Mutational analysis of a minibinder against an Erwinia type III secretion protein

Target, a type III secretion protein from Erwinia: MTEALERTLTRCNEITDAYQKHTVQLRENCEKEGYTEGFQLFFSQLISMLDEYQKLQDERFEIFQENFNTSLKESFYDPVIVDRIIHHLQEKIGHQRNLKIIIPRRVPIPEGAEISNYRFTDDDNITVQNDSLAIRFPSEYLCTQWVNESMLNLKIINKKIHSLIPDTLEVIGQHLIAIAQAEQLTSSYESSLYEEEEEEEEEEEEEEENDKDNK

Starting binder: MDSFKEKLKEFVNIQAEAFAEKILSDLGDDDDDDDDYEDAEEIAKPLAKIFKKALKEFYGDELFN

The predicted pose of the binder on its target:
Amino acid sequence: MTEALERTLTRCNEITDAYQKHTVQLRENCEKEGYTEGFQLFFSQLISMLDEYQKLQDERFEIFQENFNTSLKESFYDPVIVDRIIHHLQEKIGHQRNLKIIIPRRVPIPEGAEISNYRFTDDDNITVQNDSLAIRFPSEYLCTQWVNESMLNLKIINKKIHSLIPDTLEVIGQHLIAIAQAEQLTSSYESSLYEEEEEEEEEEEEEEENDKDNK
Amino acid sequence: MDSFKEKLKEFVNIQAEAFAEKILSDLGDDDDDDDDYEDAEEIAKPLAKIFKKALKEFYGDELFN
């Protein structure tokens, strides 16, 4: 009789120990999986936000290049710029009678200029001609060259600003690696002591007290 | 962002002067005299306004205020 009771208690203890070990392993696995999924989600979202930011900046830069080219073409409607161009073209061709000055329609004729010498064109080019020679200022060619050169410089400046984000991510990544290494050491230790936060009581320590259920 | 703001302002001035000089160079008037420098400055002023306007549209007004 006493011997049968001891065998039963021994088996109960073995089952309880095995269940407690399984419960501890399951809890540790769930905590590790939750921590890992949380890190993976955070990094995935961060990488996606940076990728989307770069795509948006690339699209905006393309739009900006087109807007800048348009704005540069507008400079050849500015009366100050056009006046200086005409002046230099006139110097090259020589002061001769029957001089004709062909400018874009939007450009105002300079003050004091002989209006009958001016003609308007629908393109952006500025031309000065006399009876035998015409000199044309290649506005579109200069705009294209300047856009190519200036956009390279602005792209370099833009890359410097955008490299701040990748450099910051590298620092954050190094900190996260350091935290993960310390967390593996500390998490292993704290997992054996740690309880669910919601049971601030303490949590559930592994040995639960049977409070009032039987009383 | 303050460093980028200063680089944009520098870009406007340098590029406006460079484009003004390119215009004068393509006209065939190299460094003849002081009038070429004054012409470059006269061309560079409206160019800087145009470049500043374009950059404000792309990067935002606060970078140039």

All structures and binding outcomes described here come from computation rather than experiment.

Round 1. L27V, in binder helix 1, leaves predicted affinity about the same, and the starting design remains the parent. The mutation shortens a hydrophobic side chain, but neither version docks reliably enough for contacts to be assigned.

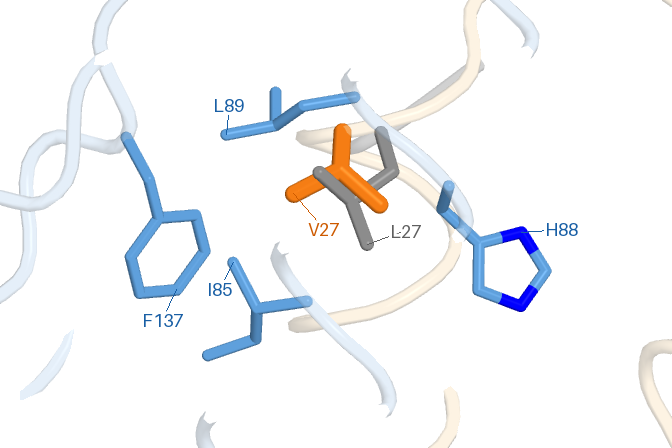
L27V near target I85, H88, L89 and F137, with the old side chain in gray, the new one in orange and target residues in blue. Here and below, any dashes link polar atoms that lie close in one sampled model; only those that persist from model to model count as bonds in the text.

Round 2. F51L + L55I, both in helix 2, is predicted to impair binding and is discarded. One mutation removes an aromatic ring and the other introduces β-branching, which helices tend to disfavor. The binding mode stays uncertain, so contacts cannot explain the decline.

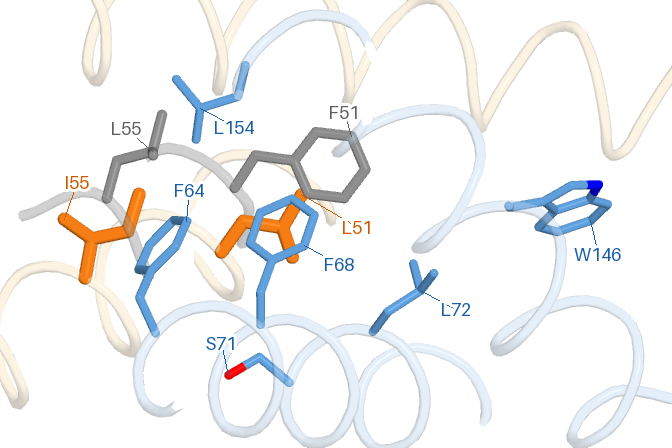
F51L + L55I with target F64, F68, S71, L72, W146 and L154.

Round 3. With I23E in helix 1, predicted affinity decreases, and the parent is retained. Replacing a hydrocarbon side chain with a carboxylate would be costly at a buried site, although there is no dependable model of the complex to confirm burial.

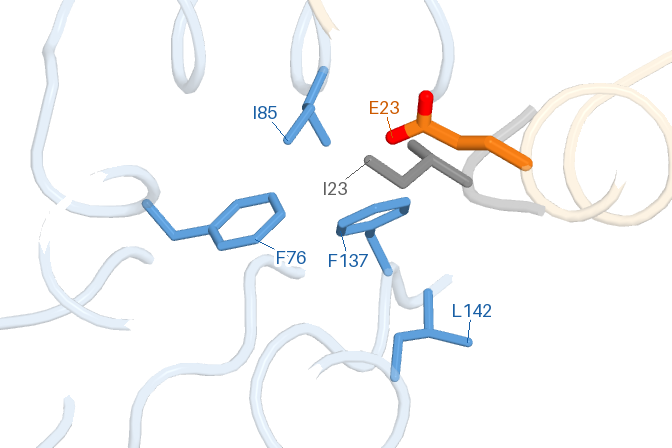
I23E with target F76, I85, F137 and L142.

Round 4. F19H + L47N ranks worse and is dropped. The pair makes one hydrophobic position in each helix polar, possibly weakening the binder's core or a binding surface. Docking remains unresolved, and the two effects cannot be separated.

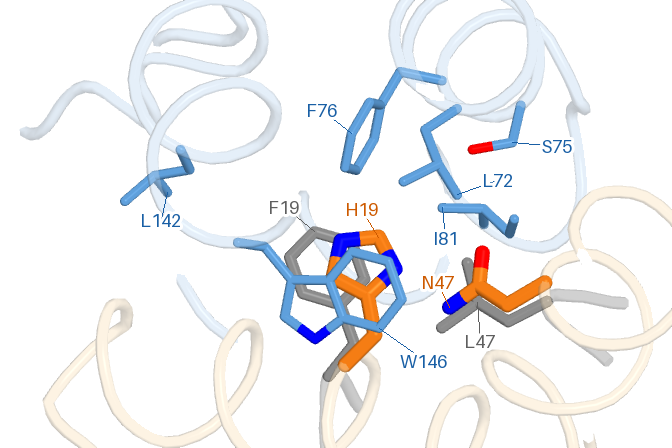
F19H + L47N with target L72, S75, F76, I81, L142 and W146.

Round 5. L24H, in helix 1, gives a poorer predicted binder and is not kept. Again no reliable complex emerges. Together with rounds 3 and 4, the result suggests that the helices need their nonpolar side chains.

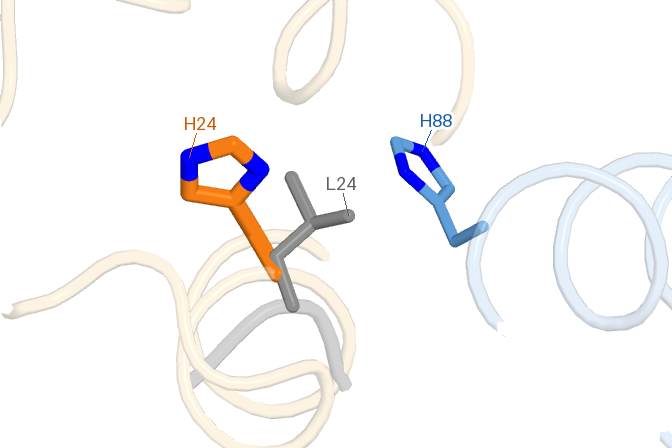
L24H with target H88.

Round 6. F51Y, in helix 2, is predicted to improve binding greatly and becomes the parent. Where the phenylalanine design had no settled placement, Y51 packs against target F68 and hydrogen-bonds to target W146 and S150. The only addition is a hydroxyl, so tyrosine probably helps fix the orientation by pairing a packing ring with a polar tip.

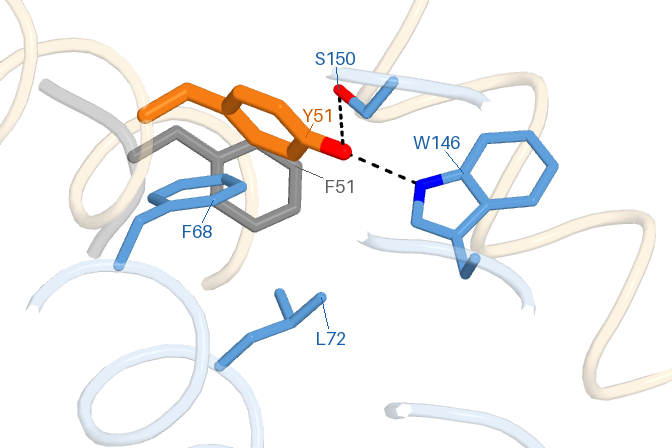
F51Y with target F68, L72, W146 and S150.

Round 7. D36V + E62I, both in helix 2, produces a large increase in predicted affinity, and both mutations are carried forward. D36 only grazes target H88, whereas V36 makes a backbone hydrogen bond to it and packs against target E91 and K92. Removing a negative charge near E91 may help. Position 62 has no persistent target contact in either form.

The binder also shifts. Its F19 gains packing with target F68, and its K22 packs against target E149 and forms a salt bridge there. Binder F4 leaves target I157 and I161, and binder F11 leaves target N153. The gain cannot be assigned to either mutation alone.

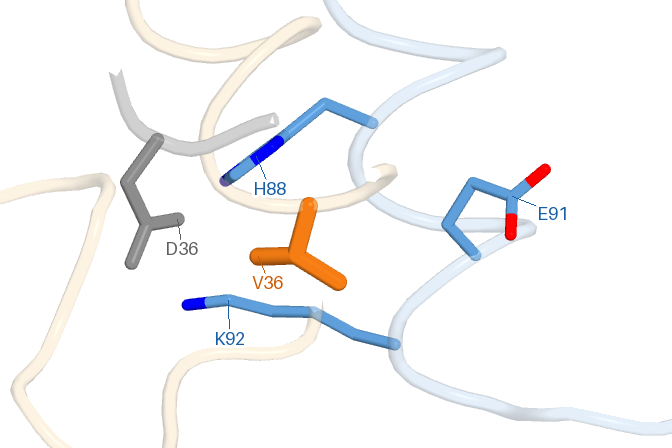
D36V with target H88, E91 and K92, the old binder being superimposed on the new pose.

Round 8. D26L + F58M is expected to be a much weaker binder and is rejected. In the parent, D26 on helix 1 packs against and hydrogen-bonds to target W146. F58 on helix 2 rests on target R60, F61 and F64, with a backbone hydrogen bond to R60. The variant no longer docks convincingly, which could reflect the missing carboxylate, the missing ring or both.

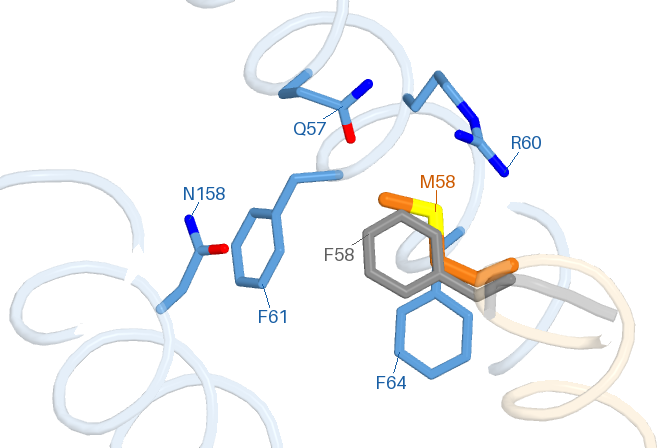
F58M with target Q57, R60, F61, F64 and N158.

Round 9. Predicted affinity decreases sharply with D39L in helix 2, so the parent stands. D39 hydrogen-bonds to target H87 and packs against H87 and H88, although it lies near the like-charged target E91. Leucine removes that repulsion, yet the defined binding mode is lost. A side chain able to hydrogen-bond appears to suit these histidines better than a bulkier hydrocarbon.

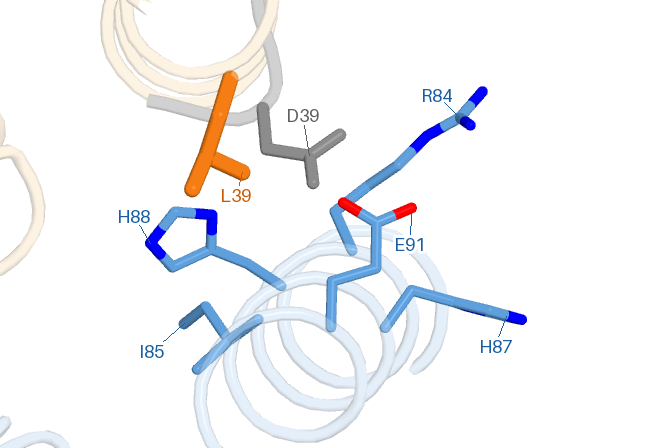
D39L with target R84, I85, H87, H88 and E91.

Round 10. Q15M, in helix 1, ranks far worse and is discarded. Q15 makes only marginal contact with target I157, but exchanging its amide for a thioether leaves the binder without a reliable placement. So slight a contact does not explain so large an effect.

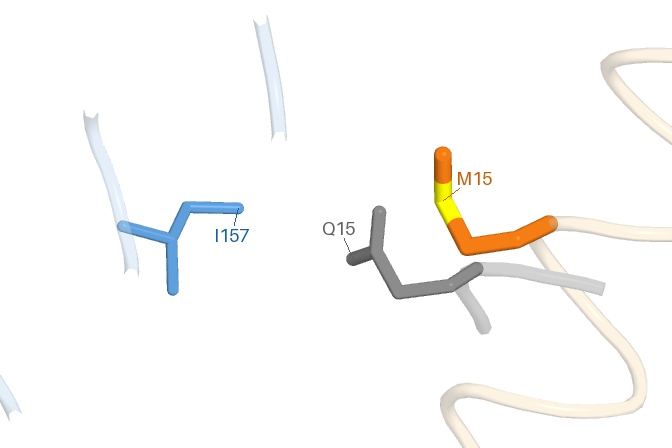
Q15M with target I157, the variant being superimposed on the earlier design's pose.

Round 11. D39S + A54Y, both in helix 2, yields a better predicted binder and replaces the parent. S39 gives up the aspartate's contacts with target H87, but packs against and hydrogen-bonds to H88, with no charge to oppose E91. A54 touches target F64 and F68; the larger Y54 keeps both, reaches N67 and S71, and hydrogen-bonds to S71.

Elsewhere, binder E42 gains a salt bridge with target R84, while V36 loses its backbone bond to H88 and binder I50 loses its packing on S71. Charge relief and broader aromatic packing are both plausible causes, but neither mutation is tested alone.

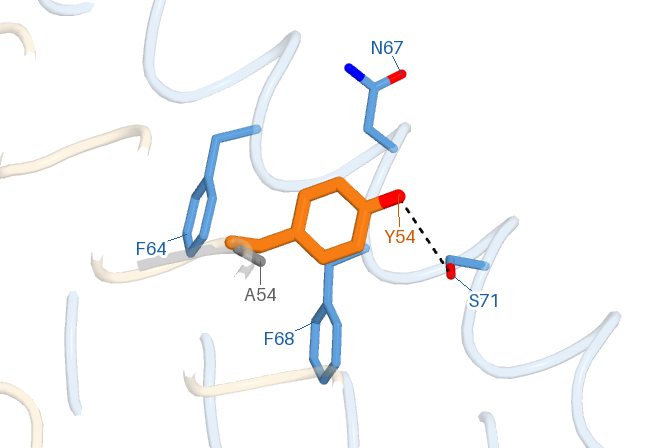
A54Y with target F64, N67, F68 and S71.

Round 12. F11E + L47F is predicted to impair binding and is not adopted. On helix 1, F11 packs against target L154 and I157, whereas E11 merely brushes I157. On helix 2, F47 keeps the leucine's contacts with target L72, F76 and W146 and adds S75 and I81.

Binder Q15 moves from L154 to I157, and Y51 gains a hydrogen bond to the backbone of target S150, but the F19 contact with L72 and the K22 salt bridge with E149 disappear. A charge beside a hydrophobic patch is a likely penalty, though the larger F47 may also disturb its neighbors.

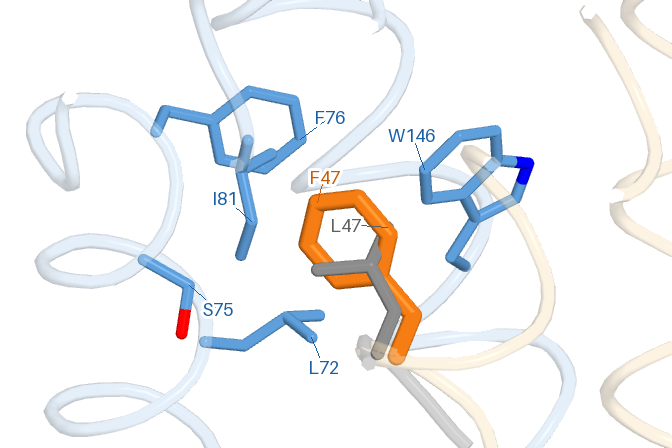
L47F with target L72, S75, F76, I81 and W146.

Round 13. E42D, in helix 2, ranks level with the parent, which is retained. The shorter acid keeps the backbone hydrogen bond to target R84 but loses the salt bridge. The bridge between binder D32 and target K92 also goes. Neither ion pair seems essential, perhaps because water competes for such charges.

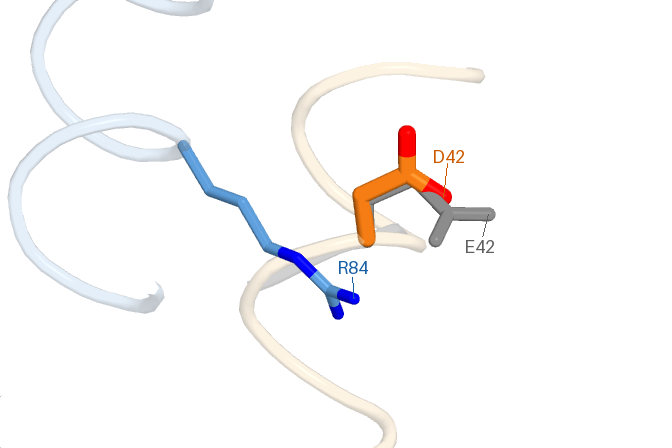
E42D with target R84.

Round 14. D35E + F58Y, both in helix 2, has essentially no effect on predicted affinity and is not carried forward. E35, like D35, places a negative charge near target E91. Y58 reproduces the phenylalanine's packing on target R60, F61 and F64 and its backbone bond to R60, consistent with the unchanged rank.

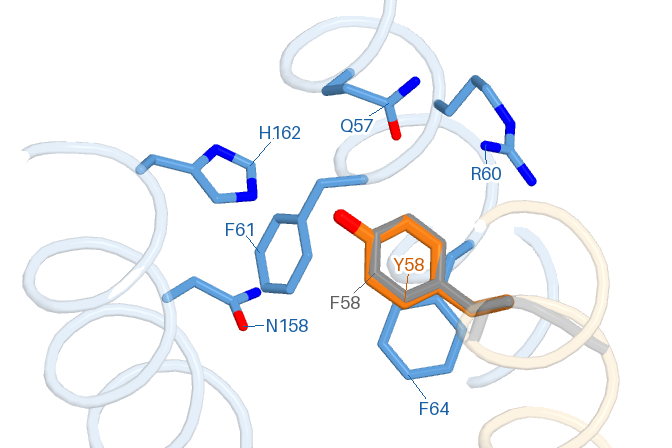
F58Y with target Q57, R60, F61, F64, N158 and H162.

Round 15. E42D + F58Y is expected to bind about as well as the parent, which stays in place. Position 42 again loses its salt bridge to target R84 while keeping the backbone bond, and the ring at 58 keeps its contacts. Combining these conservative mutations reveals no joint benefit.

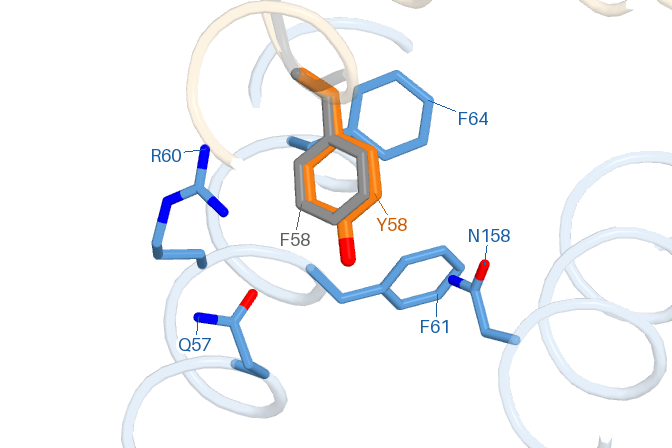
F58Y with target Q57, R60, F61, F64 and N158.

Round 16. F58Y alone leaves predicted affinity virtually unchanged and is not kept. Contacts with target R60, F61 and F64 are preserved, and no new hydrogen bond appears. In contrast to position 51, this site seems indifferent to a hydroxyl on the ring.

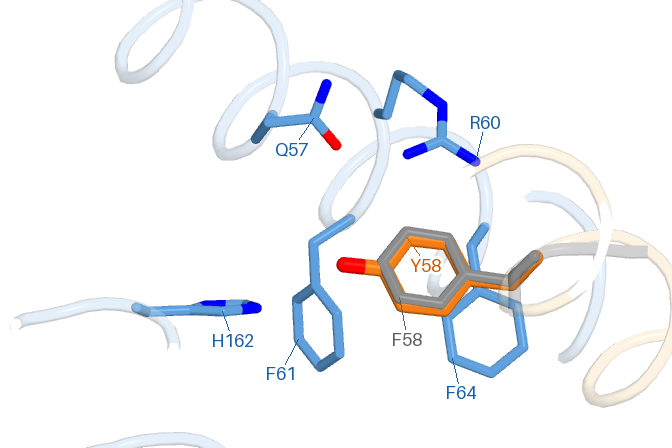
F58Y with target Q57, R60, F61, F64 and H162.

Round 17. D31Y + E42D ranks about the same, and the parent is unchanged. Position 31, in the loop between the helices, makes no lasting target contact as either residue, so the new ring adds no packing. As in round 13, D42 keeps its backbone bond to target R84, while the salt bridges to R84 and K92 are lost.

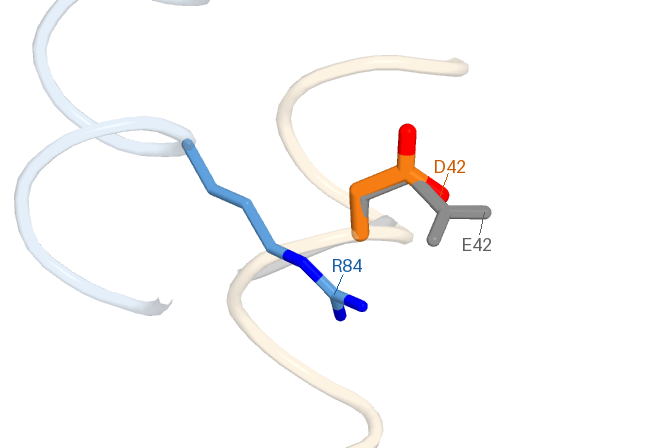
E42D with target R84.

The best design is that of round 11, carrying D36V + D39S + F51Y + A54Y + E62I. It ranks far above the starting design and has a confidently modelled interface.

Final binder: MDSFKEKLKEFVNIQAEAFAEKILSDLGDDDDDDDVYESAEEIAKPLAKIYKKYLKEFYGDILFN

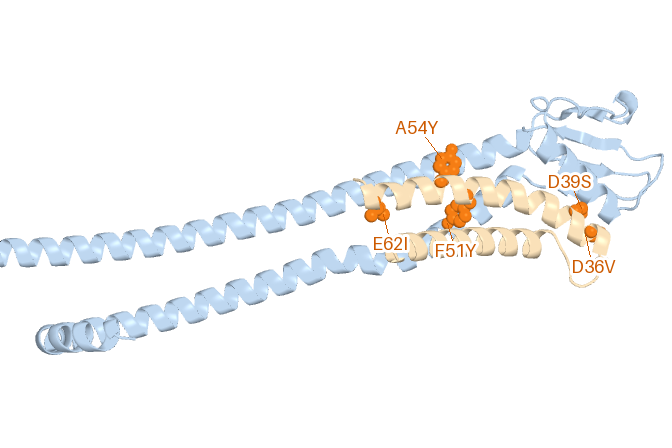
The final complex, with the target in pale blue, the binder in pale orange and side chains that differ from the start as orange spheres.

The predictions favor a binder that covers the target's largely helical, hydrophobic surface with aromatic and aliphatic side chains. On binder helix 2, tyrosine at 51 gives the clearest single gain. In the final model it packs against target F68, S150, M151 and L154, although its round 6 hydrogen bonds do not persist. Y54 and either phenylalanine or tyrosine at 58 extend the aromatic cover over target F61, F64 and F68. Binder F19, I23, L27 and L47 surround target W146, while F11 and L55 meet target L154.

Polar groups are favored at particular sites: a small hydrogen-bonding residue at 39 for target H88, and probably aspartate at 26 for W146. Neutral residues at 36 and 39, near target E91, accompany gains, and binder K22 complements target E149. The salt bridges from 32 and 42 appear dispensable.

The predictions argue against leucine at 39, methionine at 15 and polar replacements at 23 or 24. Polar residues at 11, 19 or 47, leucine at 26 or 51, isoleucine at 55, methionine at 58 and phenylalanine at 47 also warrant caution, although each is tested only as part of a pair.